# Minibinder substitutions against a Rid family hydrolase

The target was a Rid family hydrolase, possibly a single domain of the protein.

Target sequence: MRSSSGRDHILAVGSTEELYGIPGLPFIPAVRVTGSHELVFVSGVLGPATKEDSSMTMDAEVRRAYRNLERVLNQAGGTLADVVSMTKYVKDIANNNRIVEAVTKEQLPHLTTTTTVEIARLVPEDLRFEVSAIAAVRIAP

Starting binder, 66 residues: SITEQFLVYGLVYLDSDELEKAKMVLLKIIEKYDLEGADEYIREVSEEAKEKGLTEVAEKYKAKLN

Computed backbone of the complex, before any changes:
């Protein structure tokens, strides 16, 4: 378990109750980043099937995308716990958004700011999910 | 519609058996917003809430279909 002092640079702003009258929705209206930190801007990440993980389900694709996101973040000294903002690009949102939200909730240890939009296609036409992210990695004093 | 996205969040809480969160969110949605045009999600919420034992949620959502 990482120390709680590892996240004192990320401060939630607002509440879903203030914004929409519904408490407890799984996102933060805004995030302030303060103190000593590095920002990590992650290019859109995809979840293509591999020989070791060949399932073609949307659930598997989204899980692979988040695994790949964490691999990139690890190279920058962070983890999924450091993500402050995401944009999720989803094909066929009517059929896929519930799966995307469910997997996102499982994979991200903390709520983030987020936008989700439907797209007509990704550059790889056979893929259905892409996520870009910004993380704030604390620089220990 | 924005209520459809809220209902998806409620369904995700039901799927994960976070029943107190599901109840809180789903009751507030129906209190605060008009669910007109979201019949498919309303039906799904009612059915899943019933399966999970959230009788108040199931009944209130079912009533919106009738």

The target site had two parts: a largely hydrophobic stretch from Y20 to F27, mostly loop, and a polar helical face bearing N97, R98, E101, A102 and K105. Structures and outcomes alike came from computational assessment of the interface, not from experiment.

All substitutions were in the binder. Each candidate was built on and compared with the reference, the best design up to that point, initially the starting binder.

## V to I at position 8, L to A at position 11

This candidate ranked lower. Both first-helix positions had packed against target R98 and still did, with I8 also reaching target E101. Binder I2 lost its contact with target Y20, and the small alanine may have covered R98 less well.

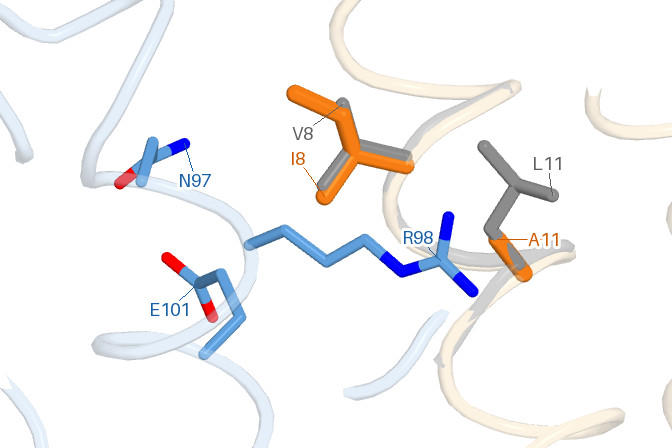
V to I at position 8 and L to A at position 11 near target N97, R98 and E101, with old side chains gray, new ones orange and target residues blue. Dashes in these pictures mark polar contacts in a single prediction; some don't hold up in repeat predictions, and the text doesn't count them.

## K to L at position 28, I to P at position 29

Predicted affinity fell, although both second-helix positions kept their contacts: 28 with target I22 and P23, and 29 with I22. Proline lacks a backbone hydrogen-bond donor and may have strained the helix.

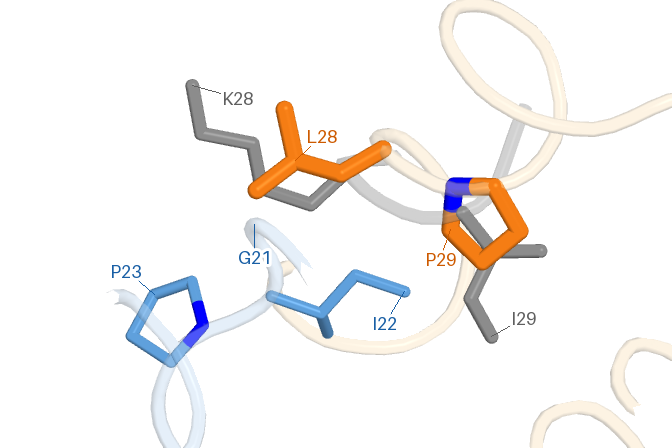
K to L at position 28 and I to P at position 29, beside target G21, I22 and P23.

## F to H at position 6, V to T at position 12, K to P at position 28

The candidate came out behind in the prediction. All three positions kept their partners, and binder S16 gained a hydrogen bond to target K105. Polar histidine may have suited target Y20, I22 and L25 less than phenylalanine, as may threonine against target E101 and A102. The helical proline was another possible cost.

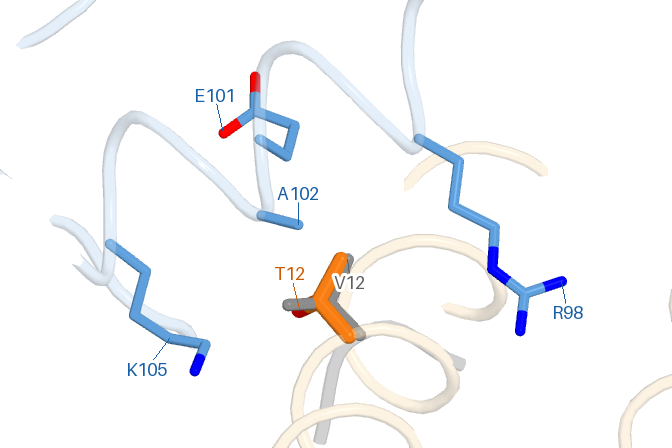
V to T at position 12, with target R98, E101, A102 and K105.

## Q to Y at position 5, V to H at position 8

Predicted affinity fell sharply. Binder Q5 had hydrogen-bonded to target N97, whereas Y5 only grazed target F27. H8 took over that bond and still met target R98, but binder I2, Y9 and V12 lost contact with target Y20, F27 and A102 respectively. The bulkier pair may have shifted the first helix.

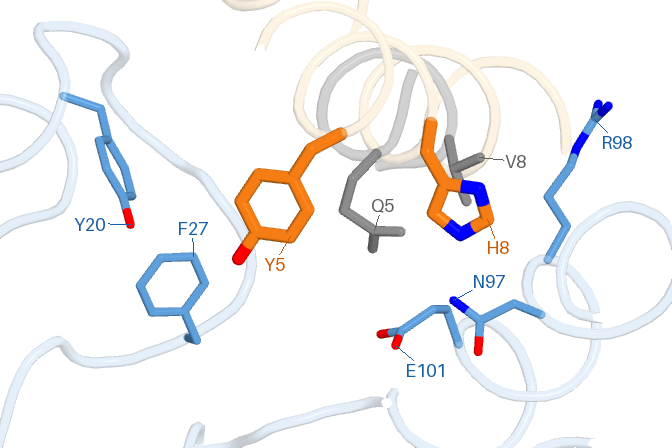
Q to Y at position 5 and V to H at position 8, among target Y20, F27, N97, R98 and E101.

## E to Q at position 18, V to I at position 25

This pair ranked below the reference. Neutral glutamine gave up the salt bridge from the binder's loop to target K105. Binder V25 had packed against target L25, while the larger isoleucine only brushed target I22 through L25, suggesting a poorer fit.

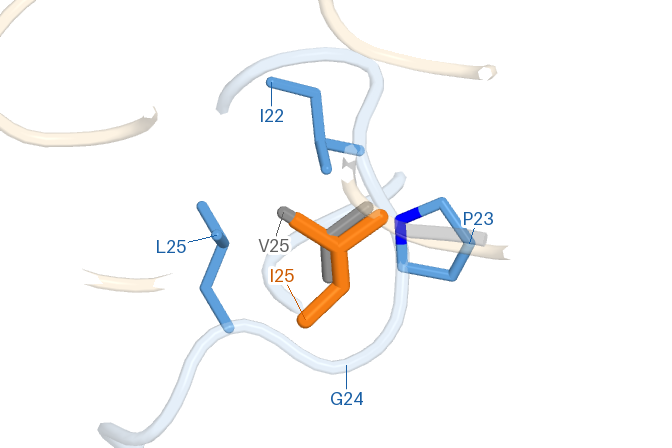
V to I at position 25, facing target I22, P23, G24 and L25.

## L to Y at position 11, S to F at position 46

The prediction put this candidate behind. Y11 retained contact with target R98, and binder Y41 joined it, but the salt bridges from binder D15 and E48 to R98 disappeared. Aromatic bulk may have crowded the arginine. Position 46, in the third helix, had no consistent target contact before or after.

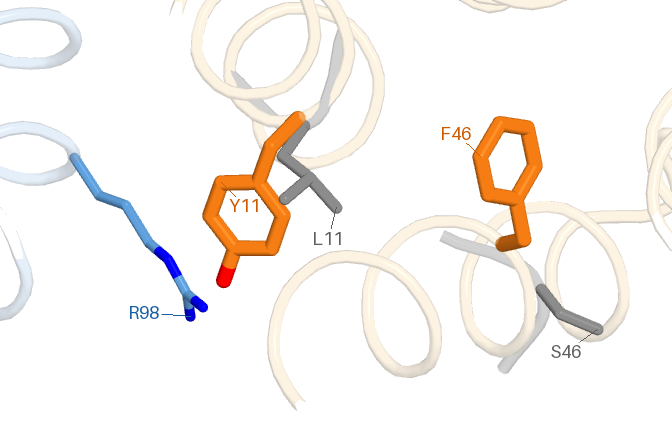
L to Y at position 11 and S to F at position 46, shown with target R98.

## V to A at position 12, E to I at position 18, K to R at position 28

The candidate ranked far lower, and its placement on the target was uncertain. Alanine shortened the side chain that had met target E101 and A102, and isoleucine removed the charge paired with target K105. Either could have mattered more than the conservative change at 28.

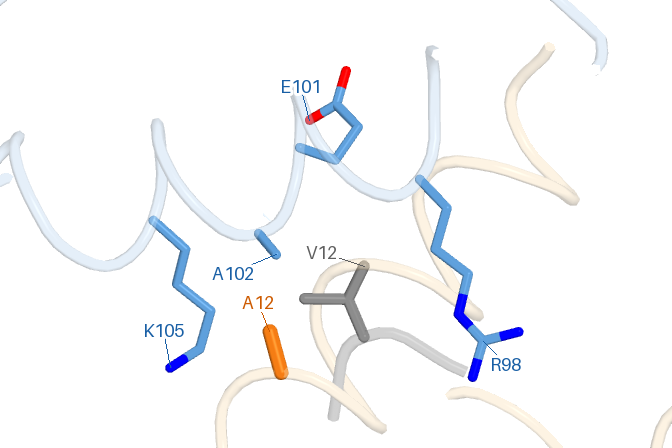
V to A at position 12, overlaid on the reference pose near target R98, E101, A102 and K105.

## Y to F at position 13, V to P at position 25

Predicted affinity dropped steeply, with no reliable model of the complex. Binder Y13 had hydrogen-bonded to the backbone of target G24 while resting against P26 and K105, and phenylalanine lacked its hydroxyl. Proline may also have distorted the second helix where it met target L25.

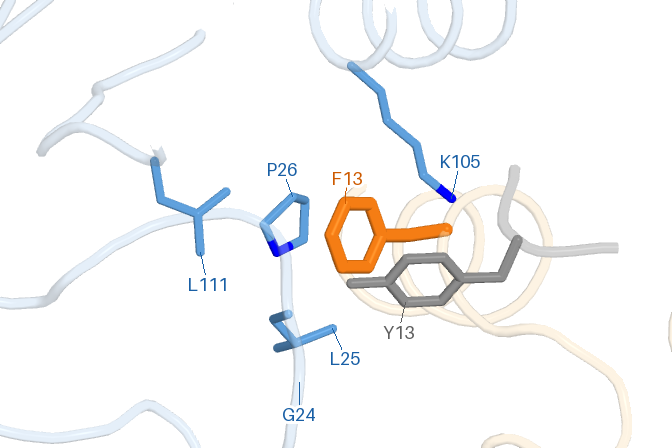
Y to F at position 13, with target G24, L25, P26, K105 and L111.

## E to D at position 18, K to W at position 28, E to W at position 44

The ranking was about unchanged, so the reference stayed. Aspartate preserved the salt bridge to target K105, W28 still lay against target I22 and P23, and binder V25 gained contact with target G24. W44 lost the salt bridge to target R98, a loss that was either small or offset.

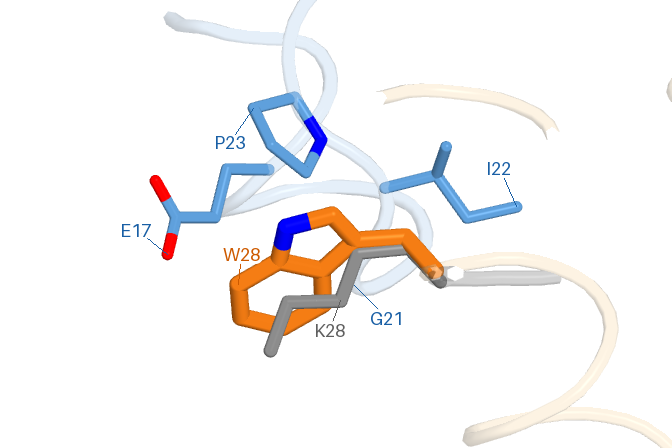
K to W at position 28, beside target E17, G21, I22 and P23.

## L to F at position 11, V to K at position 12

This candidate came out far behind in the prediction and could not be placed with confidence. Phenylalanine added bulk where leucine had met target R98. Lysine put a long, positive side chain where valine had fitted against target E101 and A102, plausibly too near target R98 and K105.

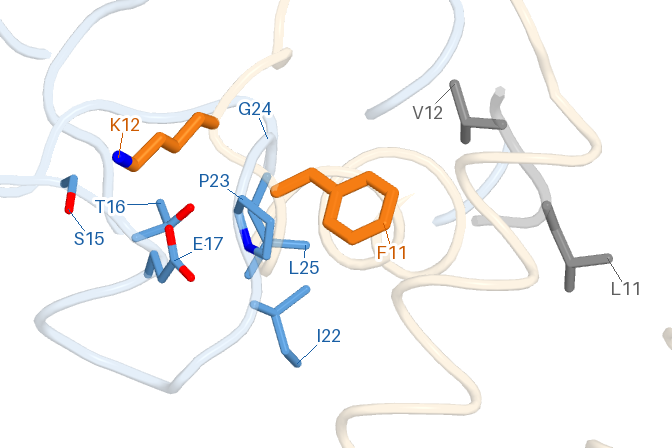
L to F at position 11 and V to K at position 12, overlaid on the reference pose, with target S15 to E17 and I22 to L25.

## V to T at position 25, I to A at position 29, Y to N at position 33

The candidate ranked much lower, without a dependable pose. Binder V25 had covered target L25, while I29 and Y33 had covered target I22. Smaller or more polar replacements probably removed too much hydrophobic surface at once.

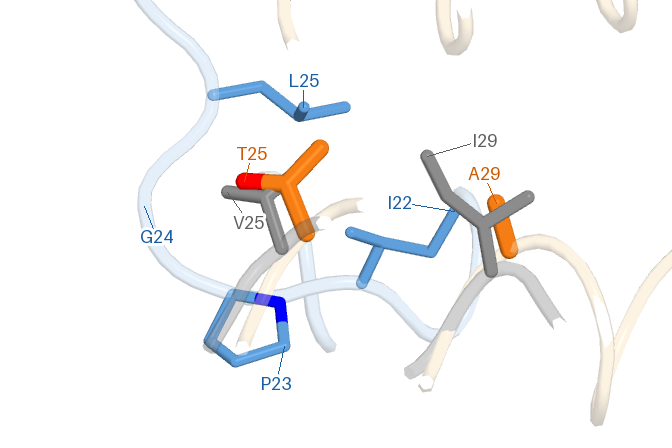
V to T at position 25 and I to A at position 29, opposite target I22 through L25.

## D to K at position 15, E to W at position 18, K to Y at position 28

A large fall in predicted affinity followed, and the binding geometry was unresolved. Binder D15 and E18 had formed salt bridges with target R98 and K105. Both acids were gone, and K15 may have repelled R98. The effect of tyrosine near target I22 and P23 could not be separated.

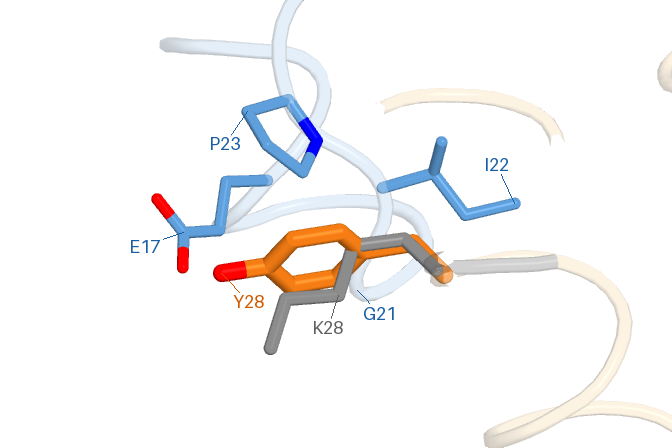
K to Y at position 28, near target E17, G21, I22 and P23.

## F to Y at position 6, Y to L at position 13, E to H at position 44

This combination ranked far below the reference and gave no trustworthy pose. Y6 brought a hydroxyl to the hydrophobic patch of target Y20, I22 and L25. L13 could not hydrogen-bond to target G24, and H44 removed an acid beside target R98. Each might have contributed.

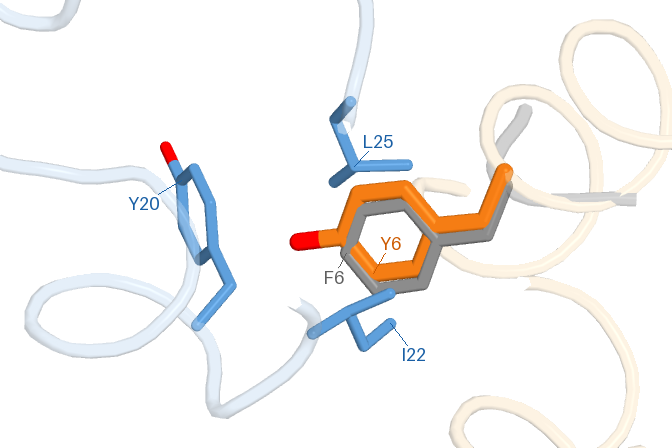
F to Y at position 6, with target Y20, I22 and L25.

## V to T at position 8, K to G at position 28, Y to M at position 33

Predicted affinity rose, and this candidate became the reference. T8 met target E101 as well as R98, and binder Q5 gained a hydrogen bond to E101. A small polar residue may have suited that charged face.

G28 kept only a glancing contact with target I22. M33 still packed on I22 but lost the hydrogen bond to the target Y20 backbone. Binder I29 left I22 as K32 reached it, and binder V25 added target G24. No single substitution could be credited.

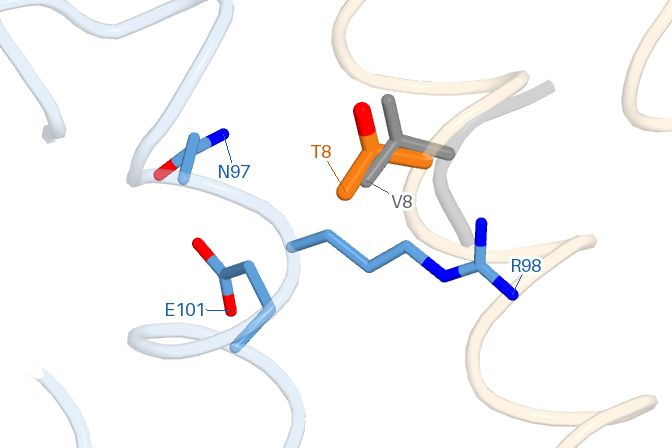
V to T at position 8, facing target N97, R98 and E101.

## A to V at position 38, E to T at position 48

The candidate ranked higher, and both substitutions were carried forward. Loop position 38 had no stable target contact as either residue. T48 gave up the salt bridge to target R98, while binder T8 gained contact with target N97. Binder D15 and E44 still paired with R98, so E48 may have been redundant, though the contacts did not clearly explain the gain.

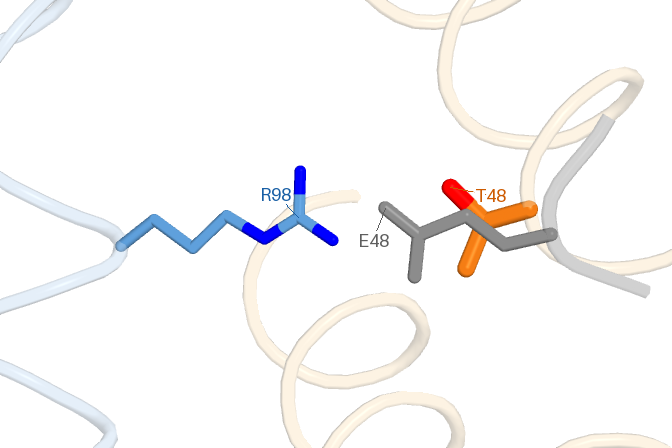
E to T at position 48, with target R98.

## I to F at position 2, E to Q at position 44

Predicted affinity held about level, and neither substitution was kept. F2 packed against target Y20 as isoleucine had. Q44 lost the salt bridge to target R98, while binder T48 gained a hydrogen bond to it, perhaps in compensation.

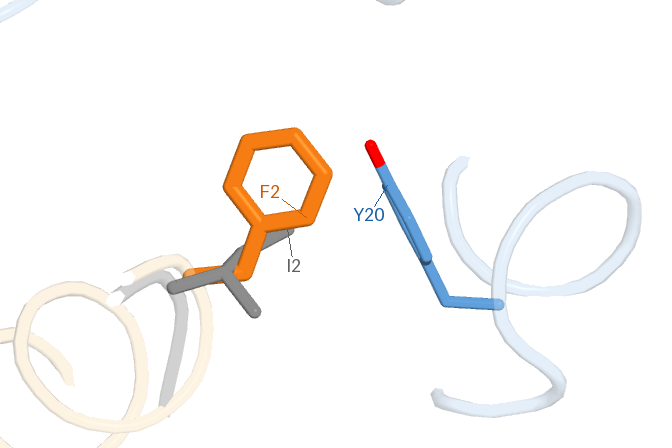
I to F at position 2, beside target Y20.

## The final design and the target's preferences

The best design carried T8, G28, M33, V38 and T48. It ranked far above the starting binder, with a confidently predicted interface.

Final sequence: SITEQFLTYGLVYLDSDELEKAKMVLLGIIEKMDLEGVDEYIREVSETAKEKGLTEVAEKYKAKLN

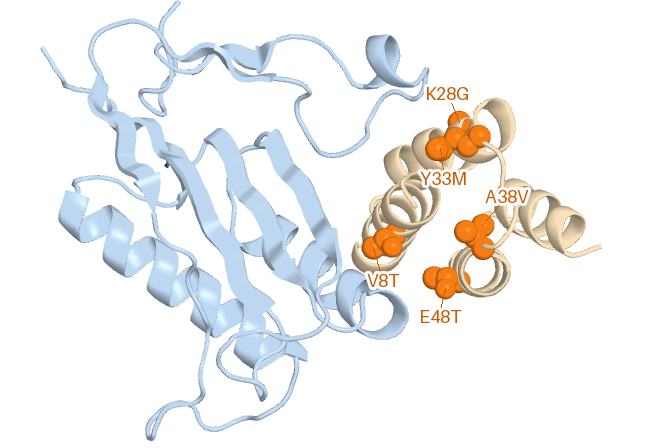
The final complex, with the target pale blue, the binder pale orange and side chains that differ from the start as orange spheres.

Since substitutions always came in groups, preferences at single positions remained inferences. Against the target's hydrophobic stretch, the predictions favored keeping binder F6 and V25 nonpolar and unchanged in size, with Y13 bonding to the target G24 backbone. Binder Y9, never varied, spanned both parts of the site. Position 28 accepted very different sizes, and methionine served at 33.

Against the target's helical face, they favored binder Q5 and T8 as modest polar residues, L11 and V12 as aliphatic packing, and acids at 15 and 18 opposite target R98 and K105. The acids at 44 and 48 appeared more dispensable. The predictions argued against proline in the second helix, aromatic bulk at 11, positive charge at 12 or 15, and stripping several hydrophobic contacts from target I22 and L25 together.